# Fitting a helical minibinder to a DUF922 protein

A binder for an extended protein surface has to bury nonpolar side chains without stranding the polar groups among them. The DUF922 domain-containing protein from Mucilaginibacter posed this problem across a hydrophobic N-terminal helix, a set of strands and several loops. Candidates were derived from a 68-residue, three-helix minibinder, each by mutating the best design so far. Nothing was tested experimentally; all structures and effects on binding were computed.

Target sequence: MKYLFFSIALLFCIQAYAQVNRCDSIVWRAGRPLVWADYKAQPDTNSIVAAYTNSGFIRTWSAKDYRLYTSMVTYFYPCVSWRKGEASERLLAHEQLHFDITEYFKRMYFKKVARARYTPATLPQLMDYIYQEVIAGLQVMQREYDIQTKHSLDEKQQAIWQRKVKRLLNSTKAYDKPELVVQLPR

Starting binder sequence: MSDKSKESWMKEFDALEEKKKPKMEEQAKAFKKIFKKEGITNPVTIQHILQQAGLDRVWPYLKKLLEQ

In silico complex, binder last:
Amino acid sequence: MKYLFFSIALLFCIQAYAQVNRCDSIVWRAGRPLVWADYKAQPDTNSIVAAYTNSGFIRTWSAKDYRLYTSMVTYFYPCVSWRKGEASERLLAHEQLHFDITEYFKRMYFKKVARARYTPATLPQLMDYIYQEVIAGLQVMQREYDIQTKHSLDEKQQAIWQRKVKRLLNSTKAYDKPELVVQLPR
Amino acid sequence: MSDKSKESWMKEFDALEEKKKPKMEEQAKAFKKIFKKEGITNPVTIQHILQQAGLDRVWPYLKKLLEQ
């Protein structure tokens, strides 16, 4: 029964996320800004916003012989991201910053993992806690960004946020790689 | 920290991970069949789906089976 339950859960997720997975995901790279051609989903005609950027992570970790290995990579999902407003550079810059904010939280995951205090009894729970804390922080900052910029319509707030996120990425450049290895305490 | 203390800490953690291994390998075999039947072959896509289902811990075992 337990294995059947996990197989049913997997089949449900295959169906529930089929649209996300129709396109190859795009890795965040400083030298590869998003372009409107990357936005391949049909727009939500009921939405009041001009575009929607869908992004997320793949995260893995393992530990052996007093070493913690983790990877985290930031992805944009073309087949669930869309535009219905004018294909302007201003709107694209707003959407790019959504993706940049997601990358910042990937780097914050590595920073938290590097600084955490590990014990053998709590290692798996701590790794999950750090990941969930990063996800929660990401959701908060993404909401604040859209509220304060009025979904790209407040150009002054947009400029403030662009400078803010640039500083955040620069301050976390040490964590721009896709992997981290941490020496666990002996 | 003494050699015995170091051995106990990591040995205990490694033993707990080894205890989970047969279950994870069995799950990986079942998931390989499901992904094959659904025609899903891209490793990044497979990882996304596993993570969305809360089954990402199976990925190292599934990866080995897919590389055979």
């Amino acid at each position: 029964m337990k294995y059947l339950f996990f197989s049913i859960a997997l089949l449900f997720c295959i169906q529930a996320y089929a649209q996300v997975n129709r396109c190859d995901s795009i890795v965040w790279r400083a030298g590869r800004p998003l372009v409107w051609a990357d936005y391949k989903a049909q727009p939500d005609t009921n939405s009041i916003v001009a575009a929607y950027t869908n992004s997320g992570f793949i995260r893995t970790w393992s530990a052996k012989d007093y070493r913690l290995y983790t990877s985290m990579v930031t992805y944009f999902y073309p087949c669930v991201s869309w535009r219905k407003g004018e294909a302007s550079e201003r709107l694209l810059a707003h959407e790019q910053l959504h993706f940049d904010i997601t990358e910042y939280f990937k780097r914050m995951y590595f920073k938290k993992v590097a600084r955490a205090r590990y014990t053998p009894a709590t290692l798996p729970q701590l790794m999950d806690y750090i990941y969930q804390e990063v996800i929660a922080g990401l959701q908060v900052m993404q909401r604040e960004y859209d509220i304060q910029t009025k979904h790209s319509l407040d150009e002054k707030q947009q400029a403030i946020w662009q400078r803010k996120v640039k500083r955040l990425l620069n301050s976390t450049k040490a964590y721009d790689k896709p992997e981290l290895v941490v020496q666990l305490p002996r | 920290m003494s050699d015995k203390s170091k051995e106990s800490w990591m040995k205990e953690f490694d033993a707990l991970e080894e205890k989970k291994k047969p279950k994870m390998e069995e799950q990986a075999k079942a998931f390989k069949k499901i992904f094959k039947k659904e025609g899903i072959t891209n490793p990044v896509t497979i990882q996304h789906i596993l993570q969305q289902a809360g089954l990402d811990r199976v990925w190292p075992y599934l990866k080995k089976l897919l590389e055979q």

## The first helix and its neighbours

The first candidate changed glutamine 27 to asparagine in the binder's first helix and was predicted to leave stability about the same. Gln27 had rested against target Tyr3, whereas the shorter amide only grazed target Tyr3 and Phe6. That contact apparently contributed little, and the starting design was retained.

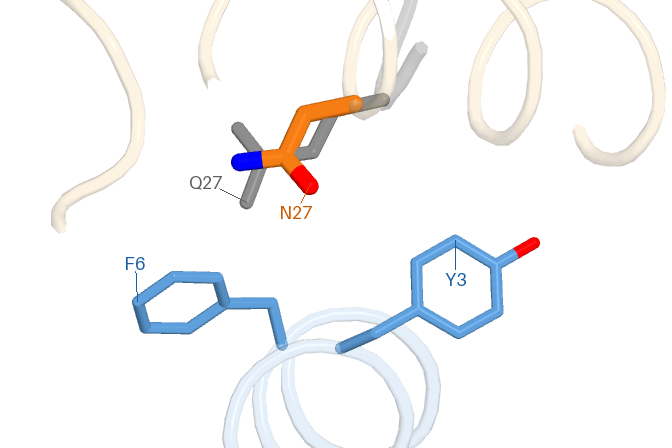
Glutamine 27 to asparagine beside target Tyr3 and Phe6, with the old side chain in gray, the new one in orange and target residues in blue. Here and below, any dashes link polar atoms that lie close in one sampled model; the description keeps to bonds found in a majority of the models.

The next combined methionine 10 to phenylalanine, glutamine 51 to tryptophan, alanine 53 to glycine and leucine 55 to valine, for a large predicted loss. Binder Met10 had lain against target residues 64 to 66, while Ala53 and Leu55 had met the target's N-terminal helix. Gln51, in the binder's second helix, had hydrogen-bonded to the backbone of target Phe57 and Arg59. Losing that amide or loosening a helix with glycine could have been costly, but the candidate could not be placed reliably and no single cause could be assigned.

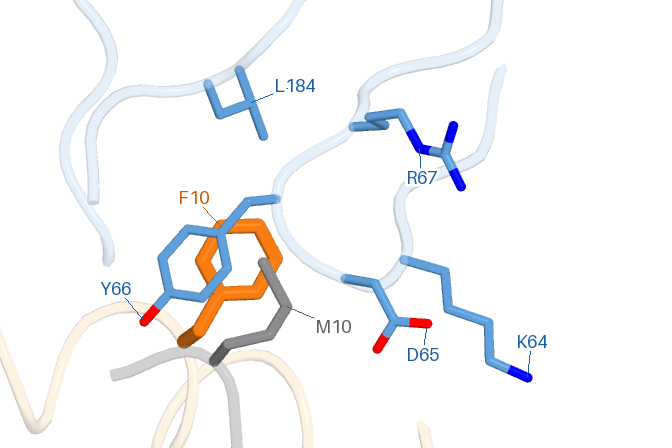
Methionine 10 to phenylalanine, with target Lys64, Asp65, Tyr66, Arg67 and Leu184.

Phenylalanine 13 to leucine, made alone, was predicted to destabilize the complex. The aromatic ring had extended from the first helix to target Ala63 and Leu123, whereas leucine kept no consistent contact. Since both side chains are nonpolar, the result suggested that reach and shape mattered here.

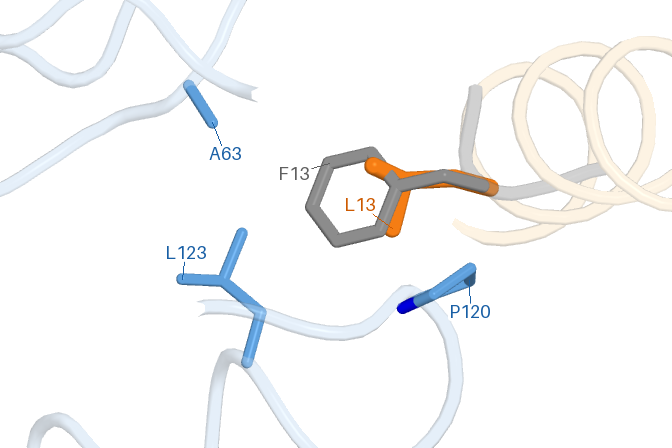
Phenylalanine 13 to leucine, with target Ala63, Pro120 and Leu123.

Lysine 6 to leucine, glutamate 26 to aspartate, glutamine 27 to leucine and arginine 57 to tyrosine were together disfavored by the calculation. Binder Lys6 had made a backbone hydrogen bond to target Tyr66 and lain against target Arg186. The binder's Glu26 and Gln27 had touched target Tyr3, and Arg57, in its third helix, had met target Trp61. The new arrangement was too uncertain to show which disturbance mattered.

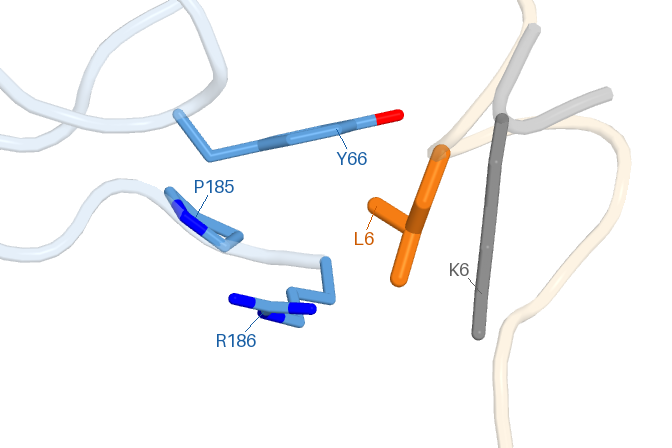
Lysine 6 to leucine, with target Tyr66, Pro185 and Arg186.

Methionine 10 to tryptophan was predicted to stabilize the complex, and this candidate became the best design so far. Where methionine had lain along target Lys64, Asp65 and Tyr66, the indole kept Tyr66 and reached target Tyr118, Thr119, Pro120, Leu123, Leu184 and Pro185. It also hydrogen-bonded to the Pro185 backbone. A broad ring bearing an NH donor plausibly suited this meeting of loops, outweighing the loss of the backbone hydrogen bond from binder Lys6.

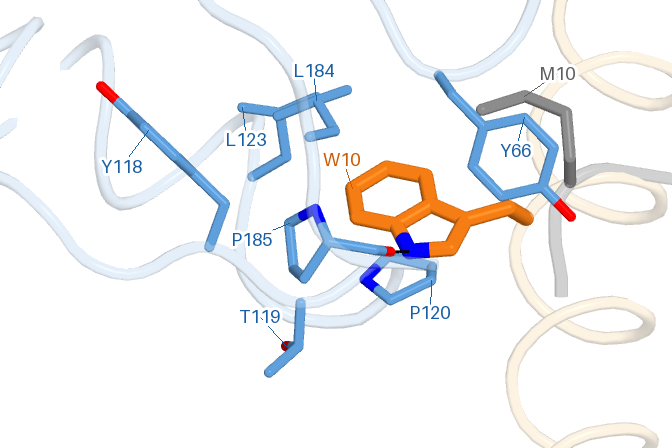
Methionine 10 to tryptophan among target Tyr66, Tyr118, Pro120, Leu123, Leu184 and Pro185.

## Along the target's N-terminal helix and strands

With Trp10 carried forward, glutamate 18 to glutamine, glutamine 51 to arginine, leucine 55 to phenylalanine and arginine 57 to leucine were expected to reduce affinity sharply. Binder Glu18 and Arg57 had made only glancing contacts, whereas Leu55 had covered target Phe6 and Leu10. No dependable structure emerged. One possible cause lay at binder position 51, since an arginine side chain cannot accept a hydrogen bond as glutamine does.

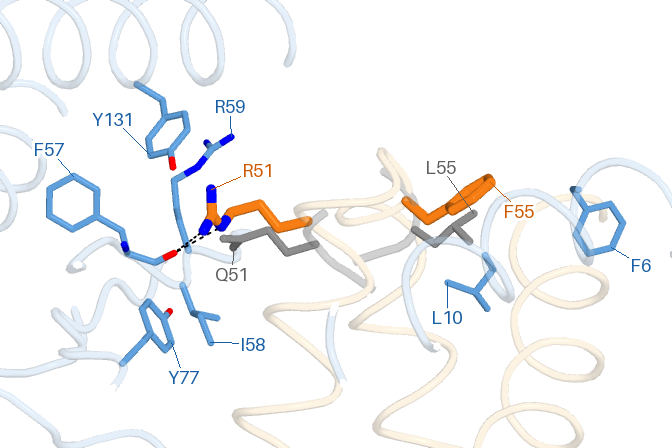
Glutamine 51 to arginine and leucine 55 to phenylalanine, with target Phe6, Leu10, Phe57, Ile58 and Arg59.

Another candidate joined phenylalanine 13 to tyrosine, isoleucine 34 to threonine, isoleucine 49 to aspartate and leucine 55 to isoleucine. The calculation strongly disfavored it and left its binding geometry unresolved. Binder Phe13 had occupied a nonpolar patch around target Pro120 and Leu123, while Ile34, Ile49 and Leu55 had lined the target's N-terminal helix. Burying hydroxyl groups and a carboxylate on such surfaces would probably strip them of water without supplying new partners.

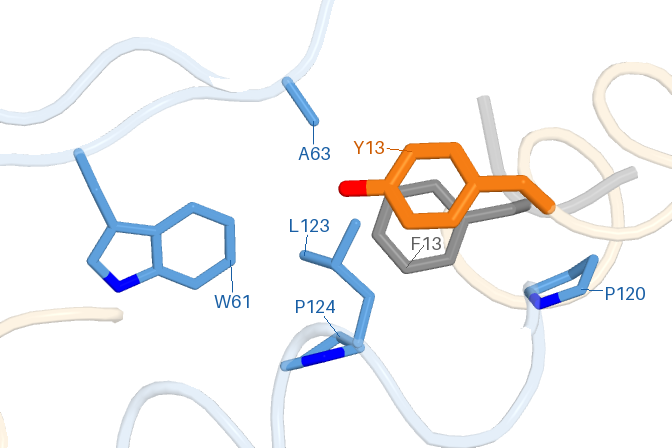
Phenylalanine 13 to tyrosine, with target Trp61, Ala63, Pro120, Leu123 and Pro124.

Phenylalanine 35 to tyrosine, isoleucine 49 to alanine, leucine 55 to tyrosine and aspartate 56 to proline produced no clear predicted change and were not kept. Binder Tyr35 held target Ile14 but gave up Leu10, and binder Ala49 still met target Cys13 and Ile14. In the binder's third helix, Tyr55 lost the leucine's contacts and Pro56 remained marginal. Packing by Leu55 therefore seemed dispensable, at least in this combination, although new contacts from binder Thr45 to target Tyr17 and Ala18 may have compensated.

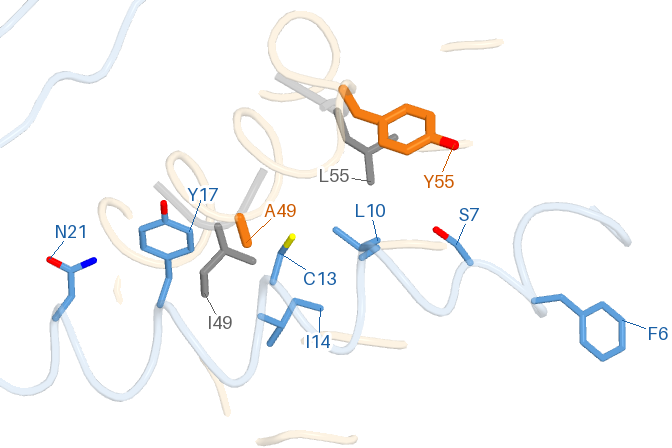
Isoleucine 49 to alanine and leucine 55 to tyrosine, with target Phe6, Leu10, Cys13, Ile14 and Tyr17.

Lysine 6 to arginine, histidine 48 to phenylalanine, alanine 53 to leucine and aspartate 56 to glutamine gave a predicted gain, and all were carried forward. Binder His48 had contacted target Ile58, Tyr75 and Tyr77; phenylalanine kept Tyr77 and reached Tyr17 and Val20 on the target's helix. Binder Leu53 met target Leu10, where alanine had touched Cys13. The binder's Arg6 hydrogen-bonded to the backbone of target Arg186, and its Gln56 settled against target Thr60.

Hydrogen bonds also appeared from binder Glu38 to target Gln15 and from binder Arg57 to the backbone of target Trp61, while the contacts of binder Glu26 and Gln27 with target Tyr3 disappeared. Fuller nonpolar burial was a reasonable explanation, but no mutation could be credited individually.

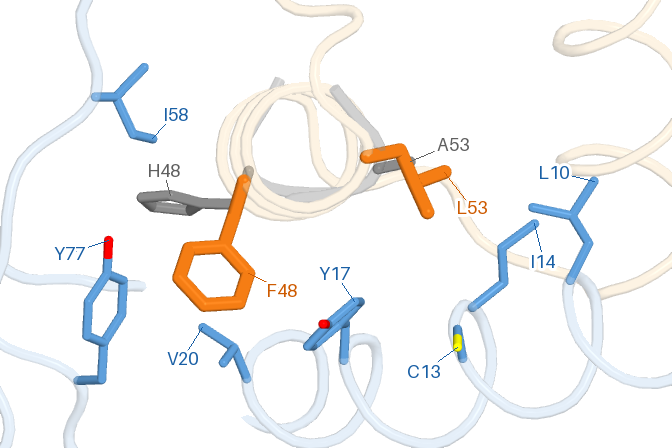
Histidine 48 to phenylalanine and alanine 53 to leucine, with target Leu10, Cys13, Tyr17, Val20, Ile58 and Tyr77.

## Across the binder's helices and loops

Glutamine 68 to lysine, at the binder's C-terminus, was neutral in the calculation and was not adopted. Neither side chain engaged the target consistently, so the added charge had no evident partner.

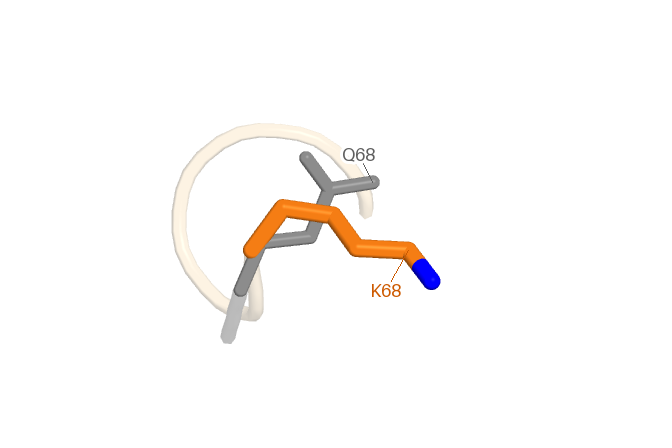
Glutamine 68 to lysine, with no target residue near enough to be drawn.

Glutamate 25 to lysine left predicted affinity essentially unchanged and was also set aside. This first-helix position stayed clear of the target with either charge. Binder Lys21 came close to the like charge of target Lys64, without an apparent net penalty.

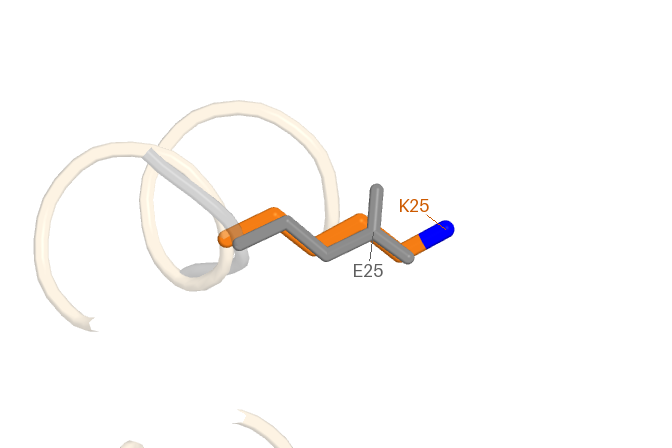
Glutamate 25 to lysine, with no target residue within drawing range.

For glutamate 26 to lysine, the calculation showed no preference, and glutamate was retained. Its earlier contact with target Tyr3 was already absent from the best design so far, and lysine established nothing in its place.

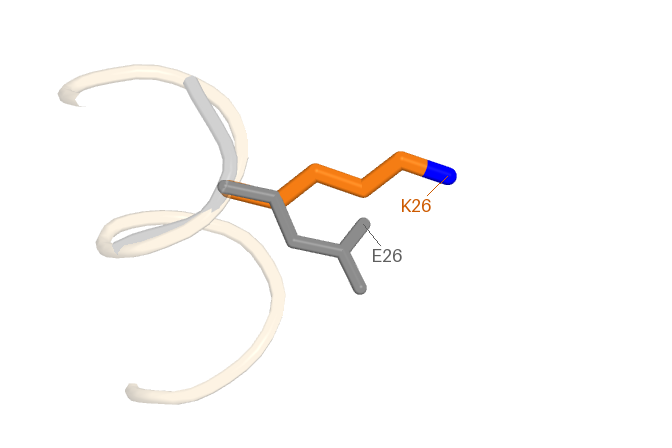
Glutamate 26 to lysine, with no target residue close enough to appear.

Aspartate 14 to tyrosine, threonine 45 to arginine, isoleucine 49 to tyrosine and leucine 53 to tryptophan were predicted to destabilize the complex severely. Binder Asp14 had touched target Lys64 and hydrogen-bonded to the backbone of target Asp65, despite the two aspartates' like charges. In the binder's second helix, Thr45 had bonded to the backbone of target Asn21, Ile49 had fitted against target Ile14, Tyr17 and Ala18, and Leu53 against target Leu10. Every replacement was larger, so crowding was plausible, though no trustworthy geometry was available to confirm it.

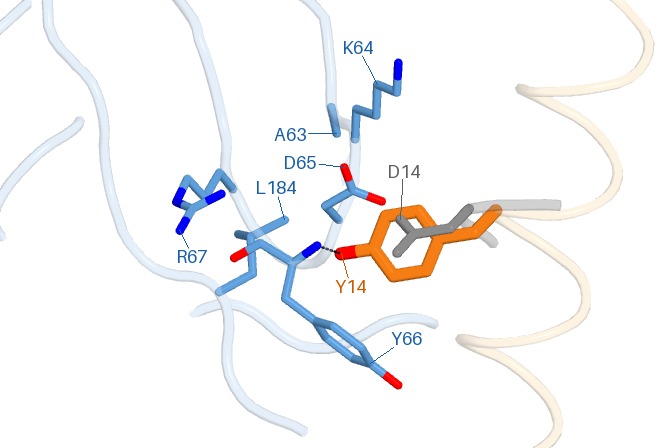
Aspartate 14 to tyrosine, with target Ala63, Lys64, Asp65, Tyr66, Arg67 and Leu184.

A candidate carrying glutamate 7 to tyrosine, tryptophan 9 to methionine, phenylalanine 13 to isoleucine and glutamine 51 to arginine incurred a large predicted loss. Binder Glu7 had only brushed target Tyr66, but the other mutations removed aromatic rings from around target Pro120 and the amide that bonded to the target's strand. Two separate regions may thus have been weakened at once, although the binder's placement was too doubtful to tell.

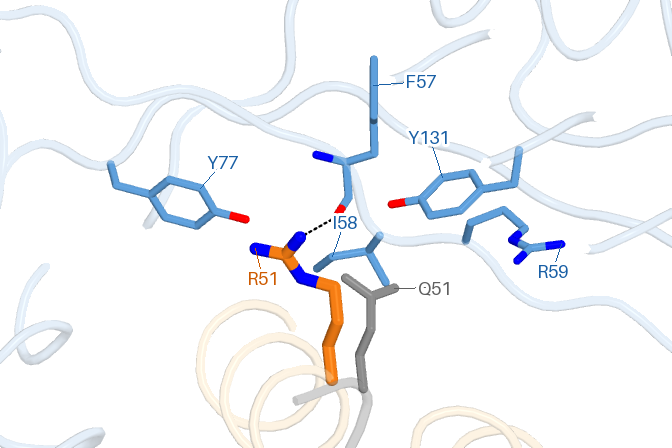
Glutamine 51 to arginine, with target Phe57, Ile58, Arg59, Tyr77 and Tyr131.

Glycine 39 to serine, in the loop after the first helix, was expected neither to enhance nor to reduce affinity. Neither residue made a lasting contact with the target, and glycine was kept.

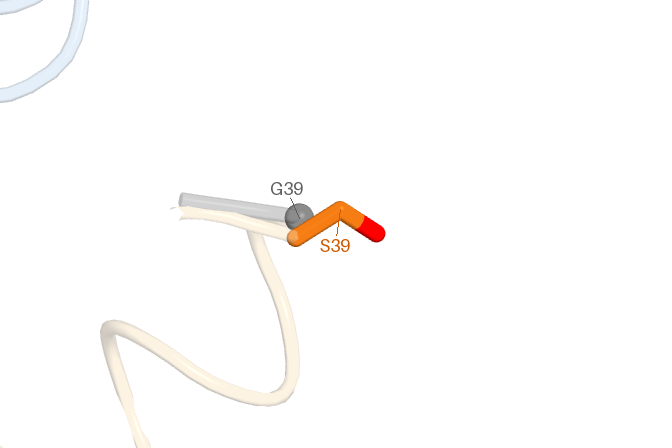
Glycine 39 to serine, with no target residue near enough to show.

Tryptophan 9 to lysine, glutamate 38 to aspartate, glutamine 51 to asparagine and arginine 57 to proline were expected to reduce affinity. Binder Lys9 still touched target Pro120, but the shorter Asp38 lost the hydrogen bond to target Gln15, and binder Asn51 lost those to the backbone of target Phe57 and Arg59. Binder Pro57 gave up both packing and hydrogen bonding with target Trp61. Aspartate and asparagine preserved the original functional groups, which suggested that these bonds depended on side-chain length, although the cost of each mutation remained unknown.

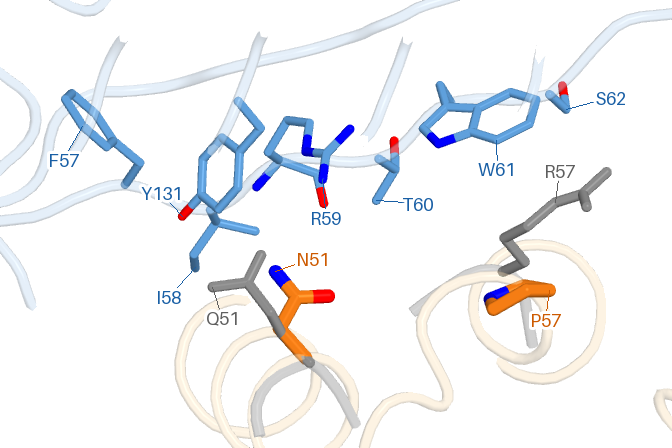
Glutamine 51 to asparagine and arginine 57 to proline, with target Phe57, Ile58, Arg59, Thr60 and Trp61.

Serine 8 to glutamate, in the first helix, was favored by the calculation and was kept. Neither residue contacted the target consistently, so direct contacts did not explain the result. Nearby, binder Met1 met target Pro185, binder Arg6 moved from target Arg186 to Tyr66 and Pro185, and binder Trp10 lost target Tyr118. Glutamate's greater helix propensity might have helped reposition this end of the binder.

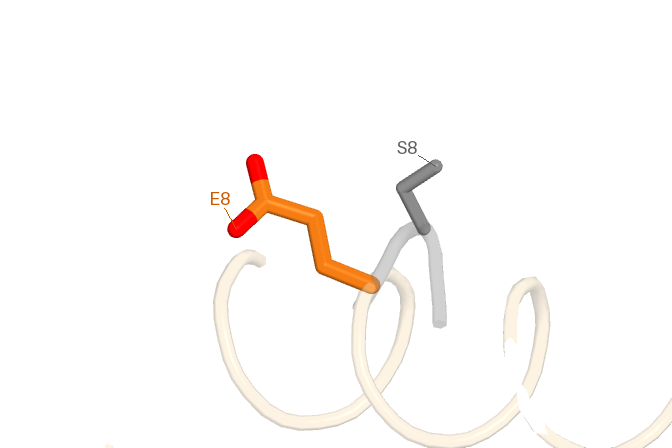
Serine 8 to glutamate, with no target residue close enough to be drawn.

## The interface as a whole

The best design overall carried Arg6, Glu8, Trp10, Phe48, Leu53 and Gln56. The calculation favored it strongly over the starting design, and its interface was predicted with confidence.

Final binder sequence: MSDKSREEWWKEFDALEEKKKPKMEEQAKAFKKIFKKEGITNPVTIQFILQQLGLQRVWPYLKKLLEQ

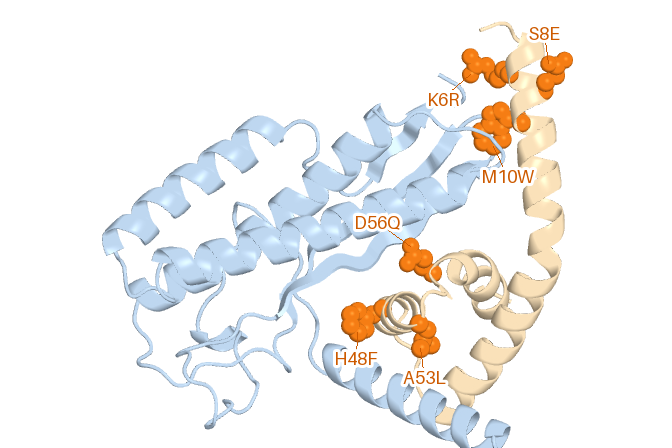
The final complex, with the target in pale blue, the binder in pale orange and the side chains that differ from the start as orange spheres.

Against the target's loops, the predictions favored an aromatic cluster at binder positions 9, 10 and 13. In the final model, binder Trp9 lay against target residues 118 to 120 and hydrogen-bonded to the Tyr118 backbone. Binder Trp10 had shifted toward target Ala63, Lys64, Tyr66 and Arg67 and bonded to the backbone of target Leu184, while binder Phe13 covered target Ala63, Pro120 and Leu123. Single mutations supported tryptophan over methionine at position 10 and phenylalanine over leucine at position 13.

Along the target's helix and strands, the favored binder offered nonpolar Phe48, Ile49 and Leu53, together with long polar side chains. Its Glu38 reached target Gln15, its Arg57 lay against target Trp61, and its Gln51 hydrogen-bonded to target Tyr131 and the backbone of Phe57 and Arg59. Every candidate that replaced Gln51 or Arg57 was disfavored, although the evidence for all these positions came from combined mutations.

The predictions argued against shrinking the aromatic cluster and, more tentatively, against shortening the hydrogen-bonding side chains or putting charge or much greater bulk around binder position 49, where alanine was tolerated. The changes tried at binder positions 25, 26, 27, 39 and 68 made little predicted difference on their own. Overall, the calculation favored a binder with large aromatic rings among the target's loops, well-fitted nonpolar groups along its helix and a glutamine within reach of its strand backbone.